Side-chain replacements in a nanobody against the YcgL domain protein Metal_3596

A phenylalanine on a beta strand sits in the middle of this site, with several nanobody side chains gathered around it and charged residues farther out. The target is the YcgL domain-containing protein Metal_3596 from Methylomicrobium. All the structures and binding outcomes here come from a predictive model, not from measurement.

Target sequence: MHCFIYKSLQKQDLYLFLRNQDDFSCLPEALKASLGRMEFVFSLEVTPERKLASADPVSVINNLNERGYFLQLPPVLTKPATLQ

Starting nanobody: EVQLQESGGGLVQAGGSLRLSCAASGRTDSDYTVGWFRQAPGKEREFVAEIDWLDGSTYYADSVKGRFTISRDNAKNTVYLQMNSLKPEDTAVYYCAALDIARLRNLYWGQGTQVTVSS

The predicted pose of the binder on its target:
């Protein structure tokens, strides 16, 4: 599946995948407002076998088909706490 | 992680050609998409072209299709932008950028190279 990757100008390491280039109309209004301005980065071919660090590629494909978008949140506080 | 160094910019007359290079160093053994953006004074940065580091598939902005060709030399870890039929509207600072698809964290940027097309 071919999709289009956008980067948030406000929120570090926040990436948005769109099914259709520049089609932000599929986003809920509250989400669109909170994301602010987005910049196109690159297009990408996503297959079930393609590794995406923070996401299951099958889940990405399903979200793109069902909603027209997939939002990848930055990896904040994702490490388990380590006790001494 | 990856460092990008652009070269090949300069002054050229309209209708001329120029080839930009983007040499990658550091960690180059990942799944990158590499490409070019440009920014003219007073304008927003815009996408120009991209190439997949591993399979070589390409994608172009409509404004450059048929005039620009992106390519790679994996032995040299270098991506090229061949710019033909240049127009004054192509005048900008051209930036190389790389996105590590497997990590989707940092978008890496070169320092930029100036391209000036005189009429």
């Amino acid at each position: 599946m071919h999709c289009f990757i956008y980067k948030s100008l406000q929120k570090q390491d926040l990436y948005l995948f769109l099914r259709n280039q520049d089609d932000f109309s599929c986003l809920p209004e509250a989400l669109k407002a909170s994301l602010g301005r987005m910049e196109f980065v690159f297009s990408l071919e996503v297959t079930p076998e393609r590794k995406l660090a923070s996401a299951d590629p099958v889940s990405v494909i399903n979200n793109l088909n069902e909603r027209g978008y997939f939002l990848q949140l930055p990896p904040v506080l994702t490490k388990p706490a380590t006790l001494q | 992680e990856v460092q990008l160094q652009e070269s090949g910019g300069g002054l050229v007359q309209a209708g001329g050609s120029l080839r930009l290079s983007c040499a990658a160093s550091g960690r180059t053994d990942s799944d990158y998409t590499v490409g070019w953006f440009r920014q003219a004074p007073g304008k927003e940065r815009e996408f120009v072209a991209e190439i997949d580091w591993l399979d070589g598939s390409t994608y172009y902005a409509d404004s450059v299709k048929g005039r620009f060709t992106i390519s790679r030399d994996n032995a040299k870890n270098t991506v090229y932008l061949q710019m033909n039929s240049l127009k004054p509207e192509d005048t900008a600072v051209y930036y190389c950028a790389a996105l590590d698809i497997a990590r989707l964290r940092n978008l890496y940027w070169g320092q930029g190279t100036q391209v000036t097309v005189s009429s």

Numbering runs sequentially along each chain, without an antibody scheme. Replacements are always in the nanobody, and each variant is compared with the current lead, initially the starting design.

1. Y59H with L104G is predicted to bind worse. Y59 in CDR2 lies against target H2, F4 and S43 and hydrogen-bonds to Q21, while L104 in CDR3 covers target F17 and Q72. The variant cannot be placed reliably, but a smaller ring and a deleted side chain probably leave both patches less covered.

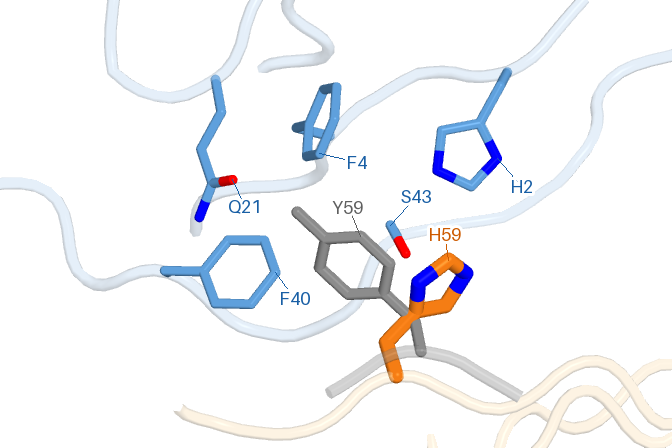
Y59H near target H2, F4, Q21 and S43, with the old side chain in gray, the new in orange and the target in blue. Throughout, dashed lines are the polar contacts of just the one model drawn; the text counts only contacts that most of the models share.

2. L104V with L107I sends predicted affinity sharply down. These CDR3 leucines meet target F17 and Q72, and target V41, respectively. No dependable complex emerges. Both replacements stay hydrophobic but branch closer to the backbone, which suggests that shape matters at one or both positions.

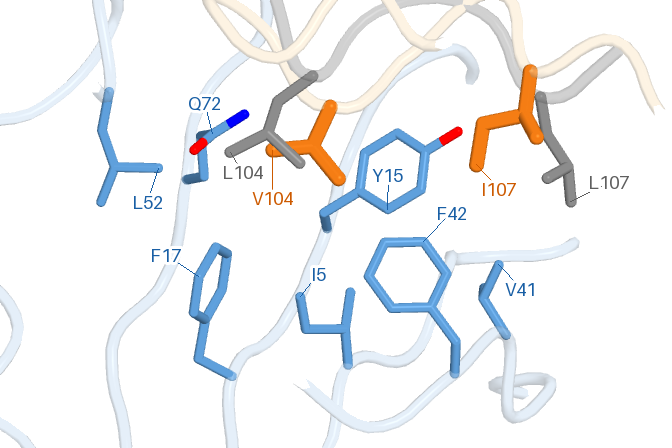
L104V and L107I near target F17, V41 and Q72.

3. D31N with G35M, both in CDR1, is far less likely to bind, by the model. D31 forms a salt bridge with target R50, and G35 grazes target F42. The pose is uncertain, but asparagine gives up the charge, and methionine may not fit where glycine sits.

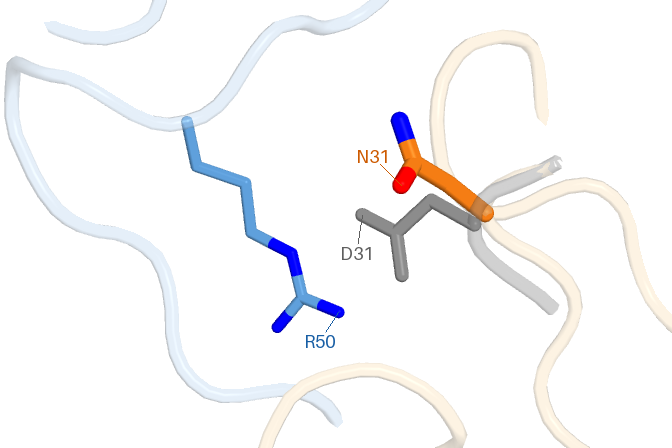
D31N and target R50, with the variant laid onto the earlier design's pose.

4. Y59N with N106L lowers predicted affinity. N59 only brushes target S43, losing the tyrosine's other contacts. In CDR3, L106 settles against target Y15, F17 and Q72, but L99 leaves target Y15, L104 leaves target F17, and A102 loses its backbone hydrogen bond to target A53. The new leucine may be displacing its neighbors.

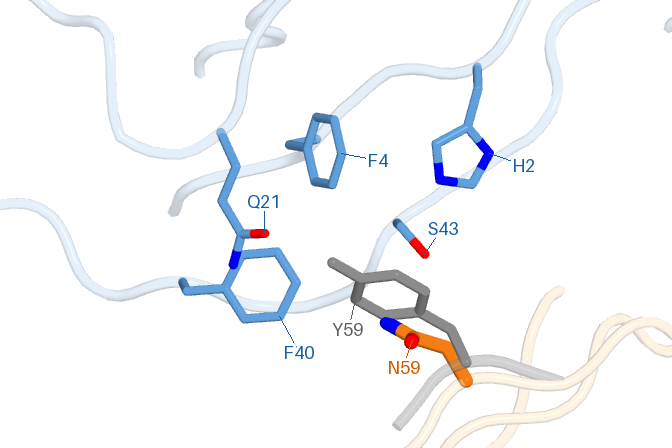
Y59N near target H2, F4, Q21 and S43.

5. L99I with I101A is predicted to bind much worse. In CDR3, L99 rests on target Y15 and F42, and I101 on target L44. The model cannot settle on an arrangement. Plausibly, alanine is too short, or isoleucine branches awkwardly against the aromatic rings.

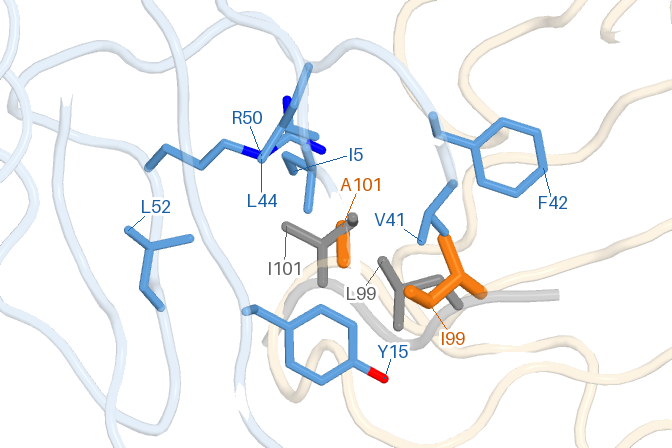
L99I and I101A near target Y15, F42 and L44.

6. Y59D with N106D leaves predicted affinity about level, and the current lead stays. D59 trades the ring's contacts for a hydrogen bond to target S43. D106 gains a salt bridge to target K7 and a backbone hydrogen bond to target D13, though it approaches that residue's like charge. Gains and losses may cancel.

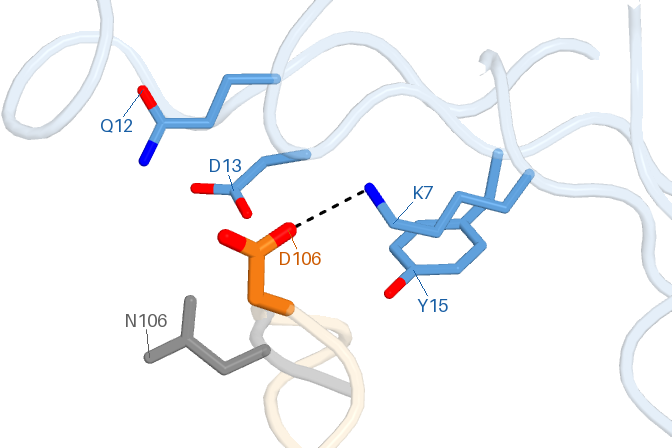
N106D near target K7, D13 and Y15.

7. T33L with V34L, both in CDR1, is predicted to bind better and becomes the current lead. T33 contacts only target F42, whereas L33 reaches both F42 and L44, and I101 gains a backbone hydrogen bond to target A53. Position 34 stays marginal. Wider hydrophobic coverage is a likely explanation, though the two replacements arrive together.

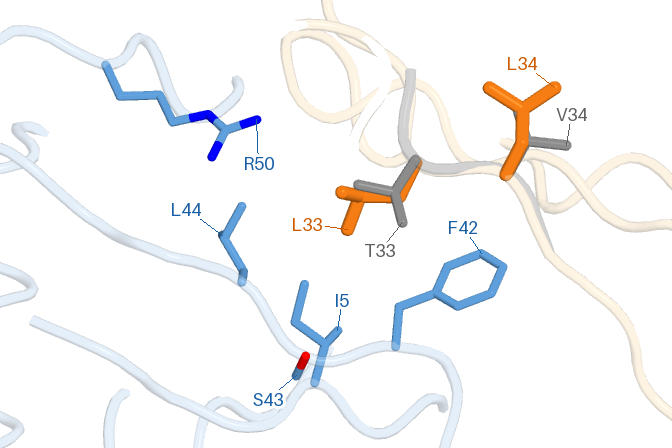
T33L and V34L near target F42 and L44.

8. E50Y with L54G, in CDR2, makes binding much less likely, by the model. E50 lies along target F42 and hydrogen-bonds to both the side chain and backbone of target S43, while L54 has no lasting contact. The resulting pose is unreliable, but a bulky ring probably cannot reproduce the carboxylate's bonds.

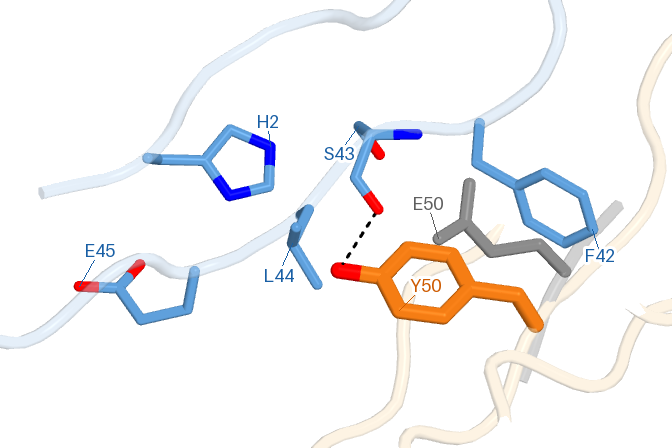
E50Y near target F42, S43 and L44.

9. With Y59I and R105H, predicted affinity falls. I59 skims target H2 and S43, giving up the tyrosine's contacts with F4, F40 and Q21. In CDR3, H105 meets target D13 where arginine met L77. Hydrogen bonds from E50 to target S43 and from I101 to target A53 also go, suggesting a wider loosening.

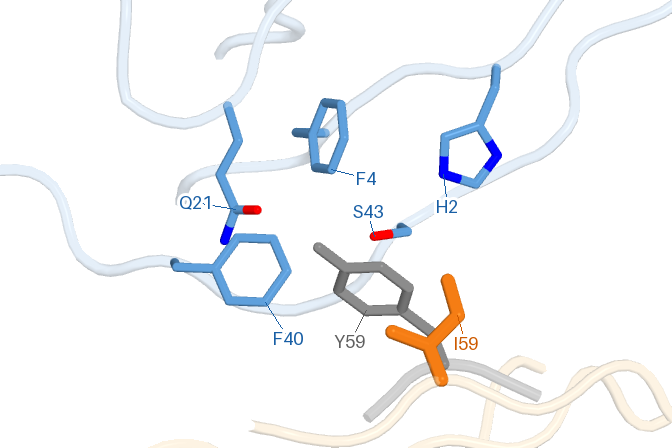
Y59I near target F4, Q21, F40 and S43.

10. L34Y with I101W is predicted to bind worse. Y34 remains peripheral. W101 spreads over target L44, R50 and L52, but isoleucine's backbone bond to target A53 disappears, as do the D31 salt bridge to target R50 and L104's contact with A53. The large ring appears to disturb more than it adds.

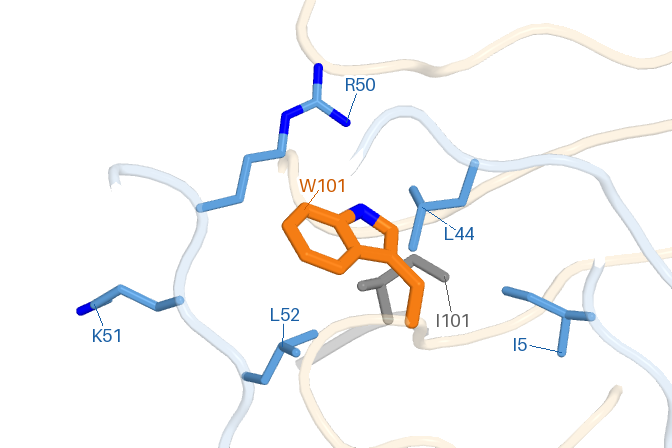
I101W near target L44, R50 and L52.

11. L34P with G35H brings a steep fall in predicted affinity. Both original residues only graze target F42, and the variant has no trustworthy pose, so contacts explain little. Proline could distort the nanobody's strand, and histidine could crowd the interface.

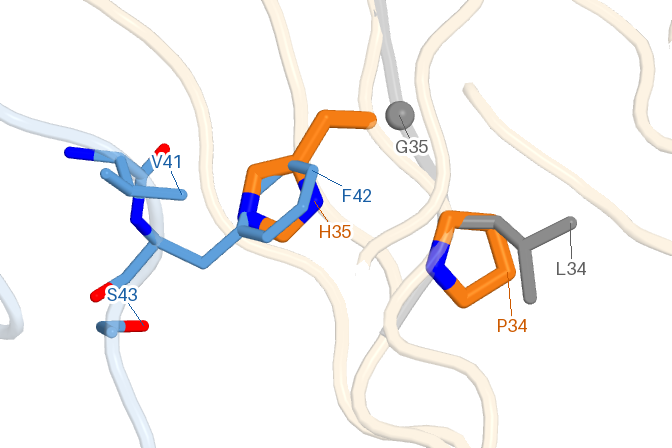
L34P and G35H near target V41, F42 and S43, laid onto the earlier design's pose.

12. L34V with A97V is more likely to bind, by the model, and is carried forward. Position 34 returns to its original valine, still hardly in contact. At the base of CDR3, V97 presses on target F42, which alanine only brushed, and framework R45 adds packing against target E39. The extra methyl groups plausibly fill a gap beside the ring.

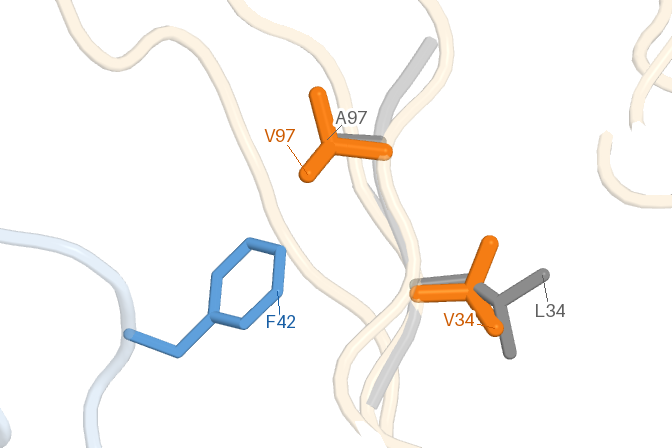
A97V and L34V near target F42.

13. S57R with N106A raises predicted affinity, giving a new current lead. S57 in CDR2 has no steady partner, but R57 hydrogen-bonds to the side chain and backbone of target S43 and lies against L44. A106 keeps asparagine's backbone bond to target D13. Arginine's reach looks helpful, although alanine may contribute too.

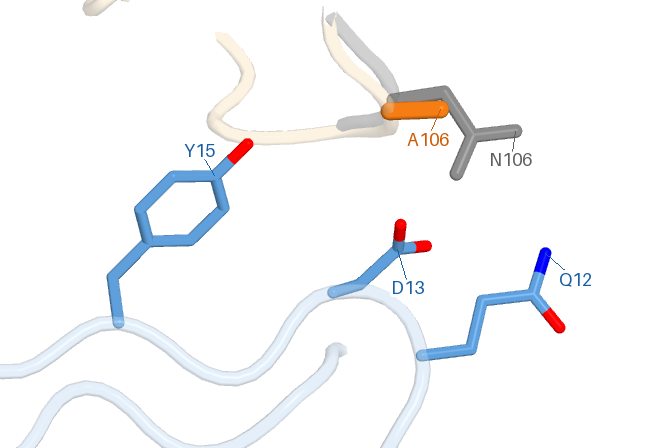
N106A near target Q12, D13 and Y15.

14. L33F with D52S is predicted to bind far worse. L33 spans target F42 and L44, and D52 in CDR2 forms a salt bridge with target R50. No convincing complex is found. Serine removes the charge pairing, and phenylalanine may be too bulky for the leucine's place.

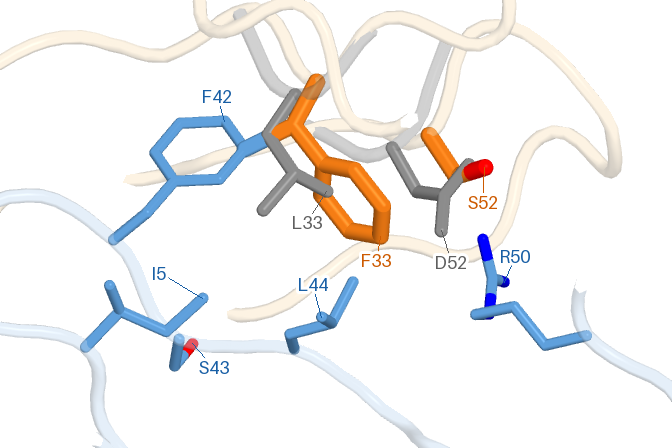
L33F and D52S near target F42, L44 and R50.

15. R105P with L107F cuts predicted affinity heavily. P105 contacts target Y15 but loses arginine's backbone bond to it and the contact with target L77. F107 retains leucine's partners, target K7 and V41. L99 leaves target I5 and Y15, and A102 loses its bond to target A53, so proline or the larger ring may be reshaping CDR3.

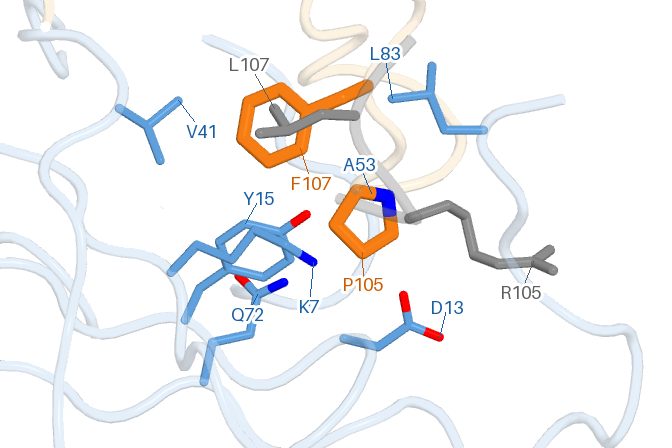
R105P and L107F near target K7, Y15 and V41.

16. L33S with D52W is much less likely to bind, by the model. The placement is doubtful, but serine is poorly suited to covering target F42 and L44 as leucine does, and tryptophan cannot replace aspartate's salt bridge to target R50.

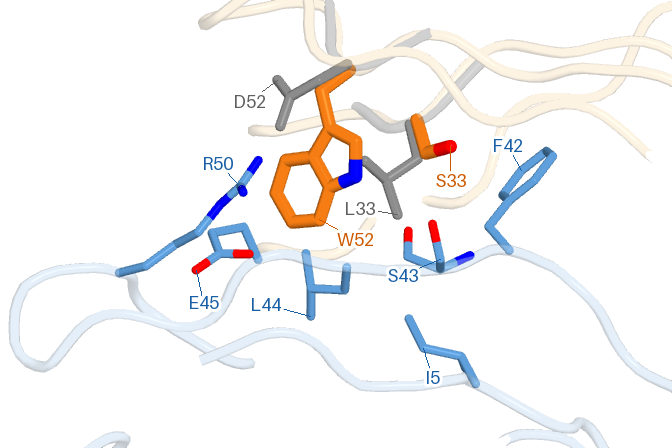
L33S and D52W near target F42, L44 and R50, laid onto the earlier design's pose.

17. For E50M with L104A, predicted affinity drops a long way. The model offers no firm pose. Methionine lacks the carboxylate that bonds to target S43, and alanine is probably too small for the patch of target Y15, F17, A53 and Q72 that L104 now covers.

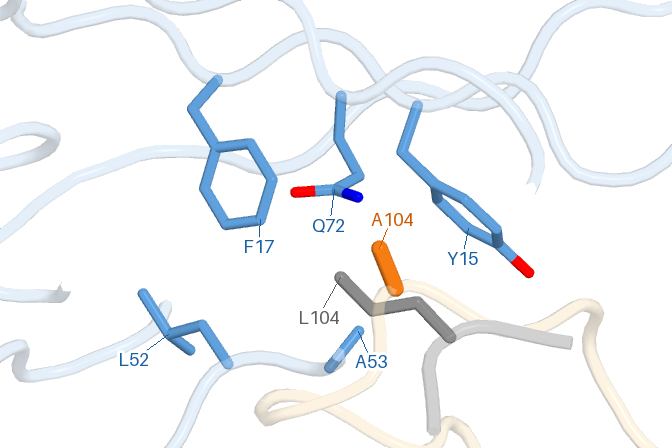
L104A near target Y15, F17, A53 and Q72, laid onto the earlier design's pose.

18. I101E with R103V, both in CDR3, is predicted to bind much worse. E101 forms a salt bridge with target R50 while D31 loses its own, so the acids may compete. Isoleucine's packing on target L44 and backbone bond to A53 vanish, and L99 and L104 lose contacts too. Position 103 stays at the fringe.

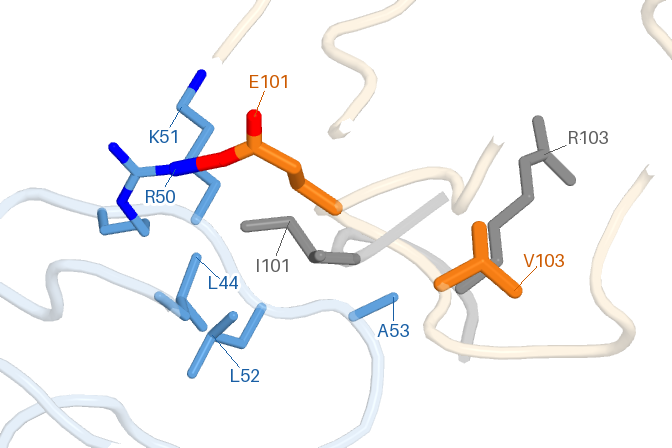
I101E and R103V near target L44, R50 and A53.

19. D52T with L107N produces a large fall in predicted affinity. T52 only skims target R50, with no salt bridge, and N107 loses leucine's close fit against target K7 and V41. L99 slips off target I5, and I101 and L104 lose their contacts with target A53. Losing a charge pair and a hydrophobic support probably loosens the whole grip.

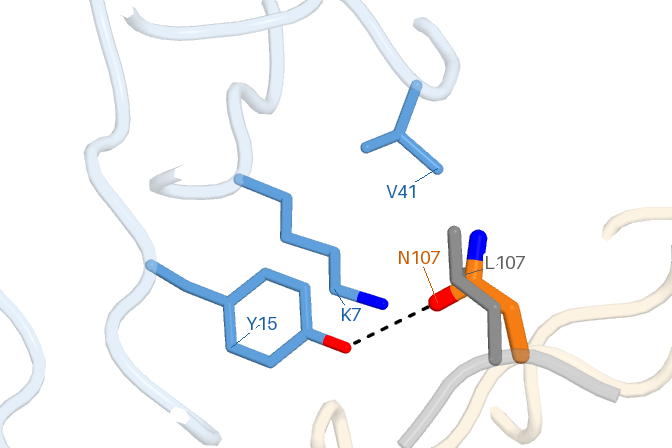
L107N near target K7, Y15 and V41.

The best design overall is variant 13, carrying T33L, S57R, A97V and N106A. It is predicted to bind far better than the start, with a confidently modelled interface.

Final nanobody: EVQLQESGGGLVQAGGSLRLSCAASGRTDSDYLVGWFRQAPGKEREFVAEIDWLDGRTYYADSVKGRFTISRDNAKNTVYLQMNSLKPEDTAVYYCVALDIARLRALYWGQGTQVTVSS

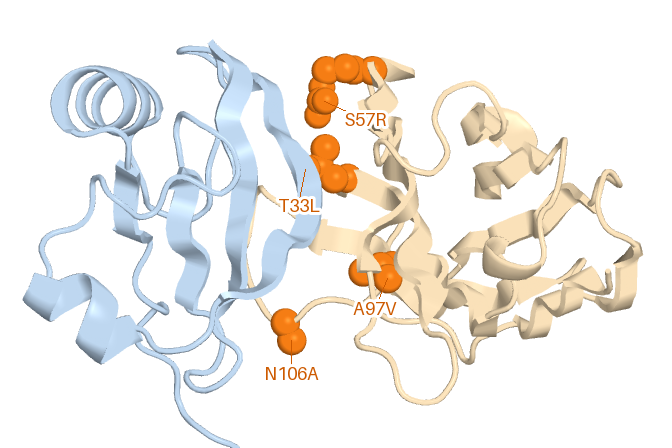
The whole final complex, with the target in pale blue, the nanobody in pale orange and side chains that differ from the start as orange spheres.

The predictions favor a close hydrophobic fit around target F42, supplied by nanobody L33, V97 and L99 along with framework F37 and F47. They favor I101 against target L44, L104 over target Y15 and F17, and L107 against target V41. Around this core, the favored polar partners are E50 and R57 for target S43, acidic D31 and D52 for target R50, and framework E44 and R45 for target R37 and E39. Y59 suits target F4 and Q21, though a variant with aspartate at both 59 and 106 holds level. Alanine suffices at 106.

The predictions argue against removing the acids at 31, 50 or 52, adding bulk at 35, shrinking L104, and making replacements that disrupt CDR3's backbone bonds to target A53, even when they add contacts. Because every variant changes two positions, these single-position preferences remain inferences.